User: The target is an antibiotic biosynthesis monooxygenase from Frankiaceae.

Target sequence: MFLQVIQGRVPDRSAMRVQHDRWLAEIGSDAPGWLGSTAGVTEDDRFVCLSRFSSAEALVRLGARTDQREWWARTERLFLGPVVTAEFHDVEIMLEGGADDASFVQVVQGRATDTARLAVLQKELLRHLPDGRPDMIGGLAAVGPDGRFMRVFYFSDEELARAGEHGEPLPEVAEIDFDLRELSGEPTYHDLRHPWLASPPPAGPAAGRAGETSASETGAGAARSAAKAGSEPWSQPDRRAAARRR

Starting binder sequence: SFFQNATREIEDRIWDLIDNISDDNVEEILEILVDLAKEHKYLYFIIRKMLAADPDLKGVLKEFERRMA

This is the structural model for those sequences.
């Protein structure tokens, strides 16, 4: 599985929802190798779109289409400031991965220098989480060679997710989370309280569901170099390193 | 986050206890750490990792594990 992430500020979420619905109707109905998407706007106007593909080649083919490039040109205008992109080749899944029946999605992201250790810890986390969190109905985790990482958790209900956040963790999960925070510091959290979830239509008869955007932008050349100045969503203060320098 | 502000809060308090261990207070701090680990199983594993991170606390770690056995 290949994962593309697009993020930025979108003050007009209604306009973004229109673009999302257009993409599903006009492009997503015939997007070979597109496996589904998770998108939404946080309460502080942060747009997040996570697009899943069978391969990196599938994303490259999509990005080469004229209709996709035209769609992106219109959609890109909705962003205030930089558009940040990330691509991940090695995606670990929990349960079946993404879940279109989720009513709440939490995106967790940050940076680490030891990417090999981070990948092991994220895999172990996803292996143990279902045992203690029945409210989690899906999940994804990835880390790139540049140290950017992401974890995405799908919940049946936000109220159940918040109750689970207050519960006592299983020892294995607590231990892994401790090691993750020692390795990477405190991550950034994005809550999608009204997620836009989409999957490709079933094979054979066209029965696609409207209502979700896959904001699959561009192949390998999509990284916006101007977006790297100062407000990248993966940049965080290293609070744990400061706390331990006593 | 699947881990809570309350969980983070107790971890911060445990770090404060461990960082302040001295000859004068080690017994009192050990009693607190043991009580927490007995009440909450996951804290046993967290406290063990915290004590193991400082080589100067090897003796404290051994005594903690002995009382938990």
């Amino acid at each position: 599985m290949f994962l593309q992430v697009i993020q930025g500020r979108v003050p007009d979420r209604s306009a973004m929802r229109v673009q999302h619905d257009r993409w599903l109707a006009e492009i997503g109905s015939d997007a070979p190798g597109w496996l589904g998407s998770t998108a939404g706007v946080t309460e502080d106007d942060r747009f997040v779109c996570l697009s899943r593909f069978s391969s990196a080649e599938a994303l490259v083919r999509l990005g080469a289409r004229t209709d996709q490039r035209e769609w992106w040109a219109r959609t890109e205008r909705l962003f205030l400031g930089p558009v940040v992109t990330a691509e991940f080749h090695d995606v670990e899944i929990m349960l079946e991965g993404g879940a279109d029946d989720a009513s709440f999605v939490q995106v967790v992201q940050g940076r680490a220098t030891d990417t090999a250790r981070l990948a092991v810890l994220q895999k172990e986390l996803l292996r143990h989480l279902p045992d203690g969190r029945p409210d989690m109905i899906g999940g994804l985790a990835a880390v790139g060679p540049d140290g950017r990482f992401m974890r995405v958790f799908y919940f049946s209900d936000e109220e159940l997710a918040r109750a689970g956040e207050h519960g006592e963790p299983l020892p294995e999960v607590a231990e892994i989370d401790f090691d993750l925070r020692e390795l990477s510091g405190e991550p950034t959290y994005h809550d999608l309280r009204h997620p836009w979830l989409a999957s490709p239509p079933p094979a054979g008869p066209a029965a696609g569901r409207a209502g979700e955007t896959s904001a699959s932008e561009t192949g390998a050349g999509a990284a916006r170099s101007a977006a790297k100045a100062g407000s990248e969503p993966w940049s965080q203060p290293d609070r744990r390193a400061a706390a331990r320098r006593r | 986050s699947f881990f809570q502000n309350a969980t983070r809060e107790i971890e911060d308090r445990i770090w404060d206890l461990i960082d302040n261990i001295s000859d004068d207070n080690v017994e009192e701090i050990l009693e607190i750490l043991v009580d927490l680990a007995k009440e909450h199983k996951y804290l046993y594993f967290i406290i063990r990792k915290m004590l193991a991170a400082d080589p100067d606390l090897k003796g404290v770690l051994k005594e903690f594990e002995r009382r938990m056995a």

Model: All structures and binding effects here are computed, not measured.

User: Does F45H in the binder leave binding intact?

Model: No, it impairs predicted binding. F45, in binder helix 3, rests against target P171 and E175, while the smaller histidine reaches only E175. Binder F2 and D19 also lose touch with target D177 and R246, respectively, so the cost may be spread over several sites. The starting design remains the running best.

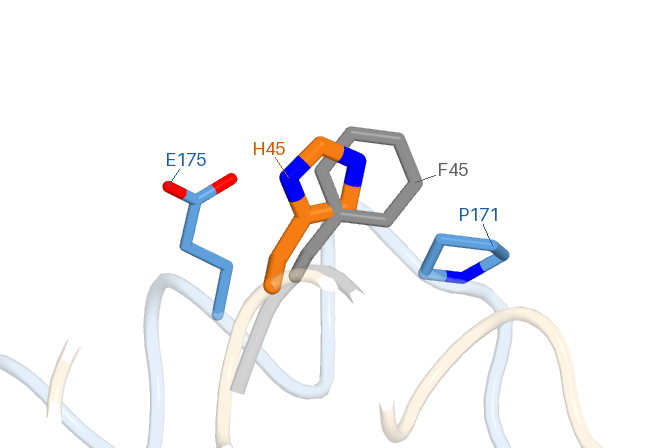
F45H beside target P171 and E175, with the old side chain gray, the new one orange and target residues blue. Here and below, any dashes link polar atoms that lie close in one sampled model; the text follows the consensus of the predictions, so the two can differ.

User: What's the binding outcome of K49Y?

Model: A large predicted reduction. Binder K49, in helix 3, forms salt bridges with target E175 and D179 and lies against F178. The variant cannot be placed reliably on the target, plausibly because tyrosine offers no positive charge to that acidic pair.

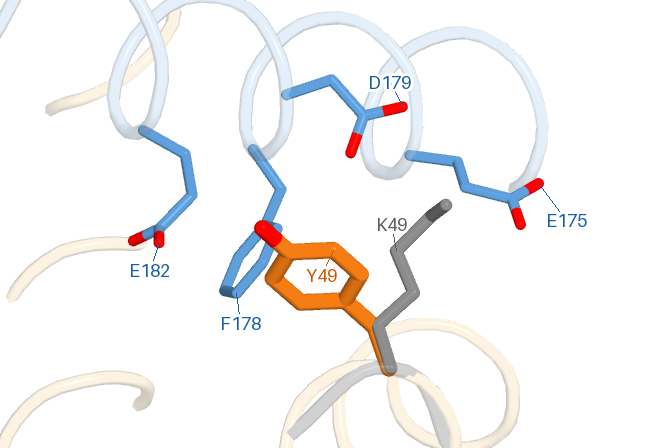
K49Y laid onto the earlier design's pose, with target E175, F178, D179 and E182.

User: Is binding lost with F3Y?

Model: No, predicted binding is preserved. This residue in the binder's opening loop switches from target D177 to L129. Elsewhere, binder D12 gains a salt bridge with target R240, while binder F2 leaves target D177 and binder D19 leaves target R246. These changes may offset one another, and the substitution is not kept.

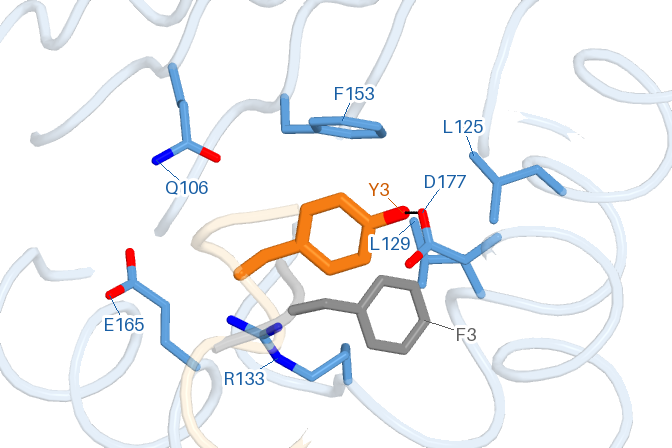
F3Y with nearby target residues, including L125, L129 and D177.

User: Do S22T and F45N together leave binding intact?

Model: Yes, and they are predicted to improve it, making this variant the running best. Binder loop position 22 has no stable target contact before or after. At binder position 45, asparagine gives up target P171, as histidine does, but adds a hydrogen bond to E175. That bond may explain the gain, although neither substitution is tested alone.

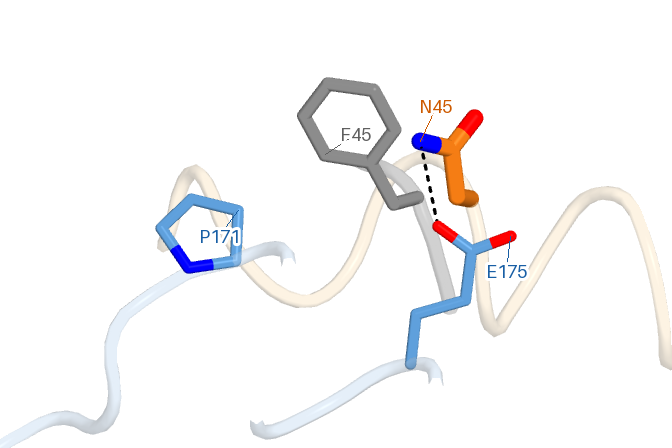
F45N beside target P171 and E175.

User: On that background, what's the outcome of F3Q?

Model: No meaningful shift in predicted binding, so F3 stays. In the running best, its ring touches target L125, V173 and D177. Glutamine meets target P169 instead, suggesting that the loop can find other contacts for a polar side chain.

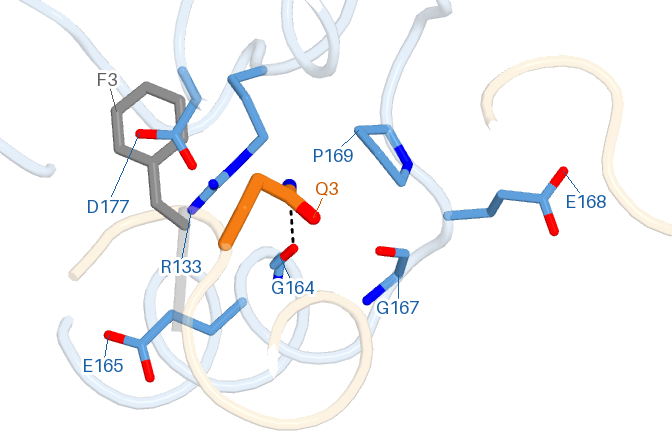
F3Q with nearby target residues, including E165, P169 and D177.

User: Is binding lost with N5I and E11R?

Model: Yes, computed binding declines. Both sit in binder helix 1. N5 has no stable target contact, and isoleucine only grazes target E165 and H166. Binder E11 forms a salt bridge with target R181, whereas arginine pairs with target D177 but brings positive charge near R181. Binder R8 also stops resting against R181. Repulsion is a plausible cause, though N5I may contribute.

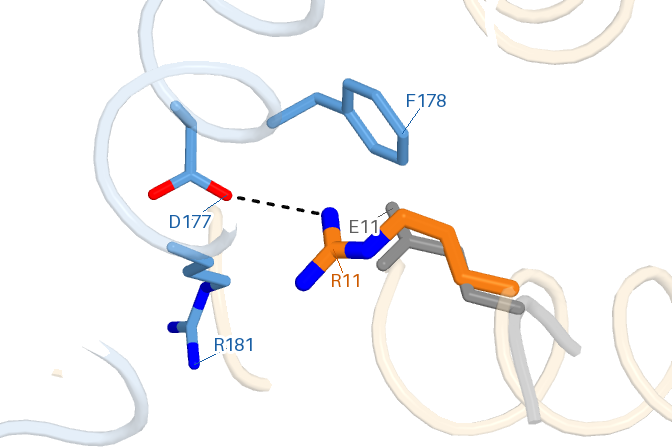
E11R beside target D177, F178 and R181.

User: Does N5K leave binding intact?

Model: Yes, it is essentially untouched in the prediction. Unlike the asparagine, binder K5 forms a hydrogen bond between its backbone and that of target E165, and the preceding loop picks up contacts too. The contacts don't explain why no improvement follows, and N5 stays.

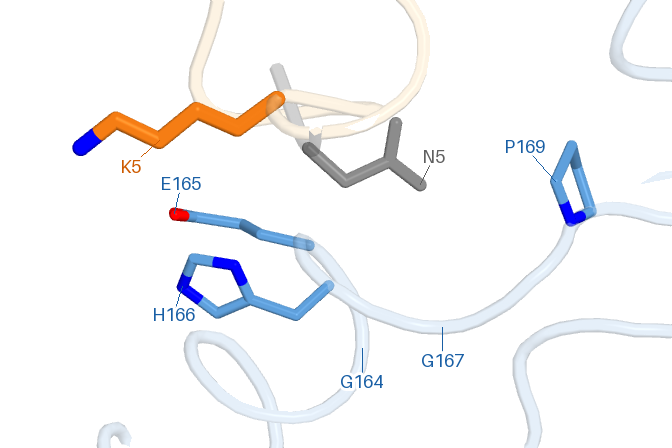
N5K with nearby target residues, including E165, H166 and P169.

User: What's the binding outcome of F3R with W15Y?

Model: No meaningful predicted shift, and neither is kept. Binder position 3 trades target L125, V173 and D177 for E165 and Y189. In binder helix 1, W15 lies against target F178 and R244, and tyrosine retains F178, which may be enough.

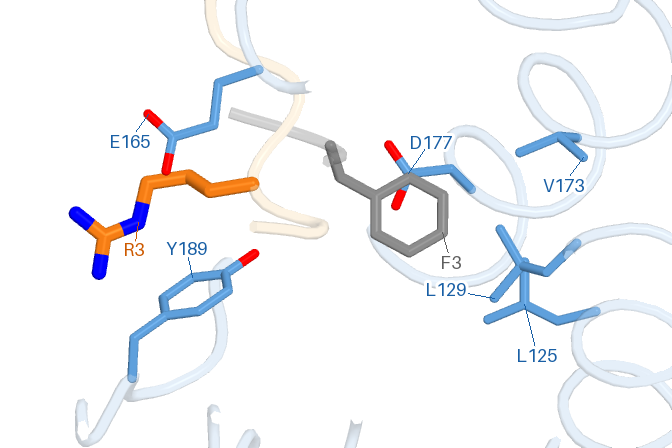
F3R with nearby target residues, including E165, V173, D177 and Y189.

User: Is binding lost with W15Y alone?

Model: No, it is predicted to hold. Here tyrosine keeps target R244, loses F178 and hydrogen bonds to E182. Either aromatic side chain seems to serve, and the running best retains W15.

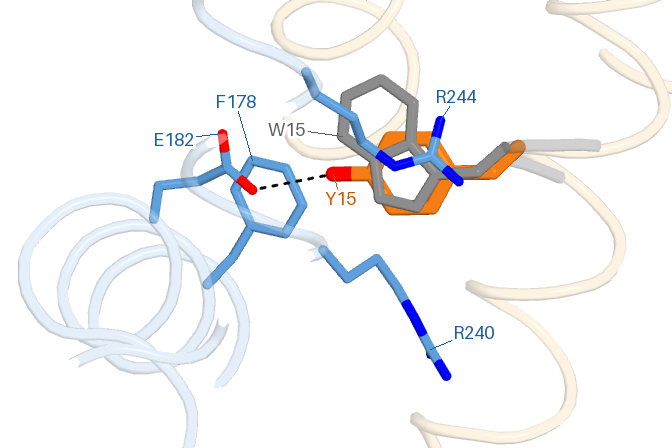
W15Y beside target F178, E182, R240 and R244.

User: Do F2D and I46S leave binding intact?

Model: No, they severely impair predicted binding, leaving no trustworthy model of the complex. Binder F2, in the opening loop, nestles among target L125, L129, M136, F153 and V173. Binder I46, in helix 3, covers target A174 and F178. A charged aspartate and a small polar serine probably suit these hydrophobic surfaces poorly, but their effects cannot be separated.

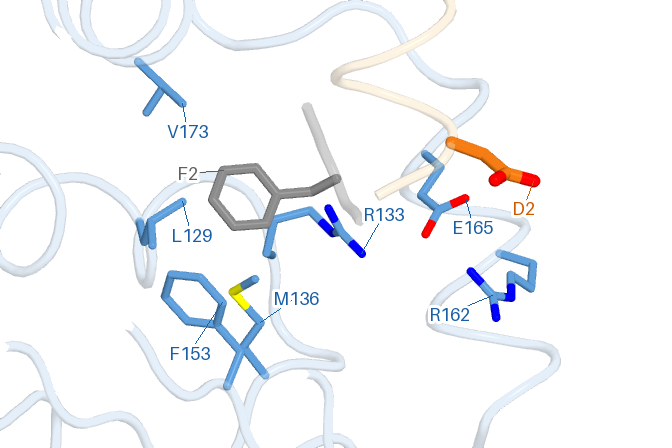
F2D laid onto the earlier design's pose, with target residues including L129, M136, F153 and V173.

User: What's the outcome of R8D with D19P?

Model: A reduction in predicted binding. In binder helix 1, R8 forms a salt bridge with target E186 and leans on R181, while binder D19 only brushes target R244. Neither replacement holds a target contact, and binder E11 loses its bridge to R181. The missing salt bridges could account for this, though proline may also disturb the helix.

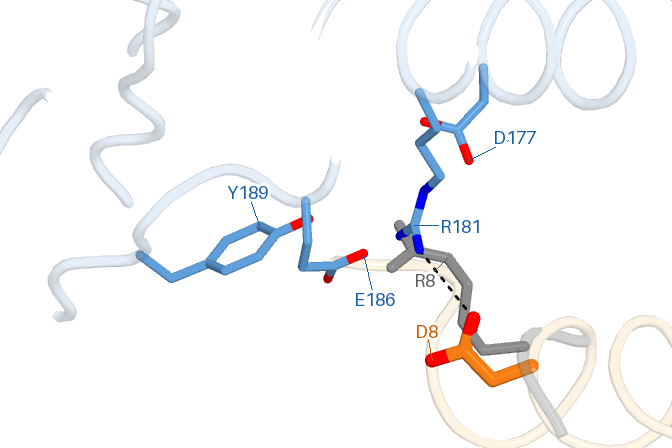
R8D with target D177, R181, E186 and Y189.

User: Is binding lost with E11R and K49N?

Model: Yes, predicted binding falls sharply, and the binder's position becomes uncertain. The substitutions remove the charges that pair binder E11 with target R181 and binder K49 with target E175 and D179. The result echoes K49Y, although E11R may share the responsibility.

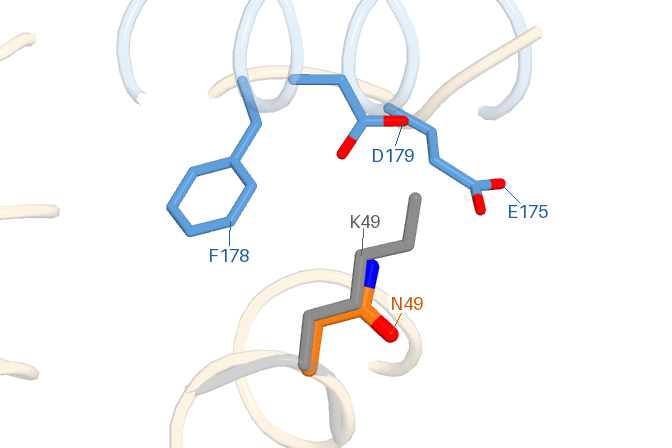
K49N laid onto the earlier design's pose, with target E175, F178 and D179.

User: Does Q4S leave binding intact?

Model: Yes, and predicted binding improves. Q4, in the binder's opening loop, only skims target E165. Serine makes a backbone-to-backbone hydrogen bond with it and rests against target H166. Binder F3 also gains target A174, and binder E11 gains target F178. The smaller side chain may let the binder settle closer, since a backbone bond to E165 brings no gain with N5K. Q4S joins S22T and F45N in the running best.

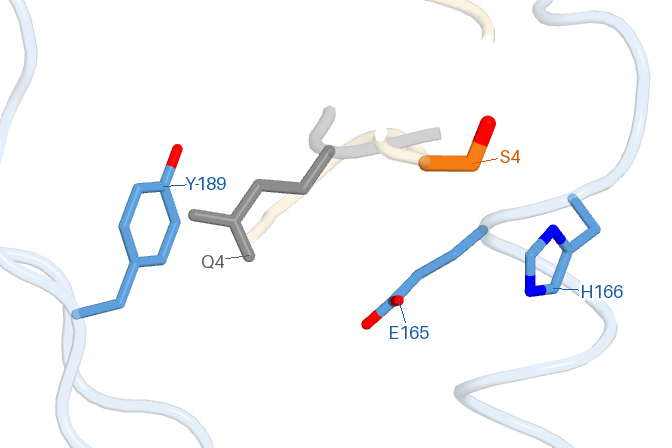
Q4S with target E165, H166 and Y189.

User: What's the binding outcome of Y42L with M50K?

Model: A large predicted reduction, with no dependable placement of the binder, so neither is kept. In binder helix 3, Y42 lies across target E168, P169 and A174, and M50 rests on target F178. Leucine lacks tyrosine's broad ring, and lysine would bring a charge to a hydrophobic contact. Either change, or both, could be responsible.

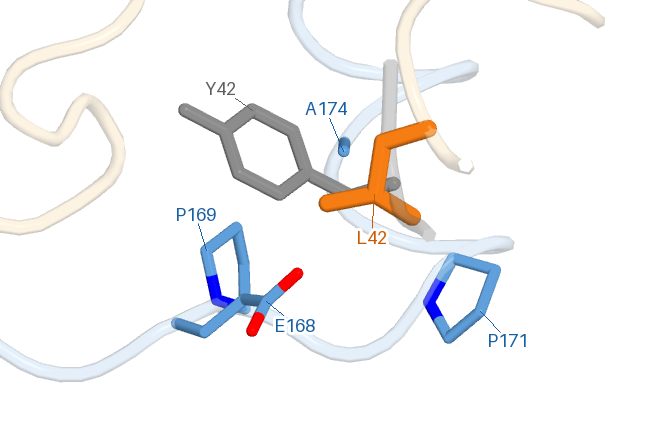
Y42L with target E168, P169, P171 and A174.

User: Is binding lost with F2L?

Model: No, predicted binding improves greatly, and the substitution is carried forward. Binder F2 touches target L125, L129, M136, F153, V173 and Y189. Leucine keeps L125 and F153, adds target D177 and makes a backbone hydrogen bond to target R133, while binder S1 now meets Y189. Leucine is still hydrophobic but less bulky, which may let the loop seat better.

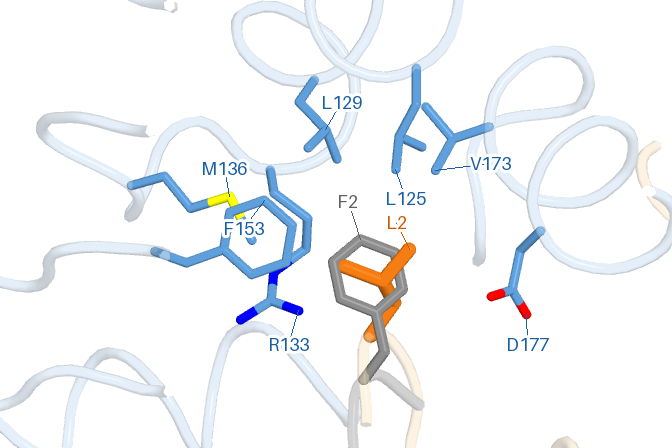
F2L with nearby target residues, including L125, R133, F153 and D177.

User: Which design is best overall?

Model: The one carrying F2L, Q4S, S22T and F45N. It is predicted to bind far better than the start, with a confidently modelled interface.

Final binder sequence: SLFSNATREIEDRIWDLIDNITDDNVEEILEILVDLAKEHKYLYNIIRKMLAADPDLKGVLKEFERRMA

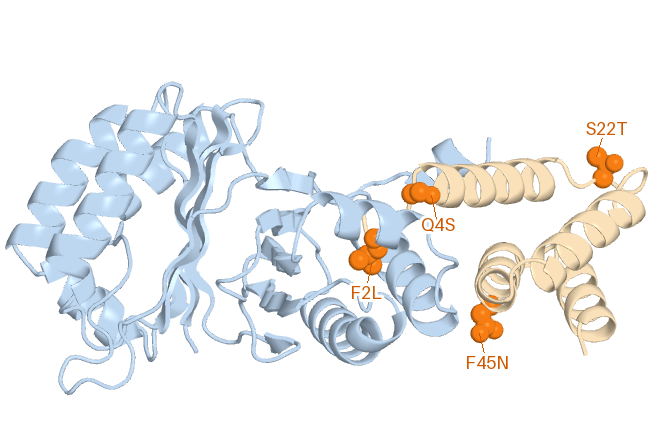
The final complex, with the target pale blue, the binder pale orange and side chains that differ from the start as orange spheres.

User: What does this target want from a binder?

Model: The predictions favor a hydrophobic residue at binder position 2, against target L125 and F153, with leucine preferred over phenylalanine. Nearby, they favor a small serine at binder position 4, beside target E165 and H166.

They also favor keeping binder I46, M50 and an aromatic position 15 around target F178, and binder Y42 against target E168 and P169. Complementary charges surround this patch: binder K49 with target E175 and D179, binder E11 with target R181, and binder R8 with target E186. Asparagine at binder position 45 offers target E175 a hydrogen bond, while binder position 3 tolerates varied side chains.

The predictions argue most directly against replacing binder K49 or placing histidine at 45. They also disfavor charge reversals at binder positions 8 and 11, polar residues at 2, 46 and 50, and losing the ring at 42, though that evidence comes only from paired substitutions.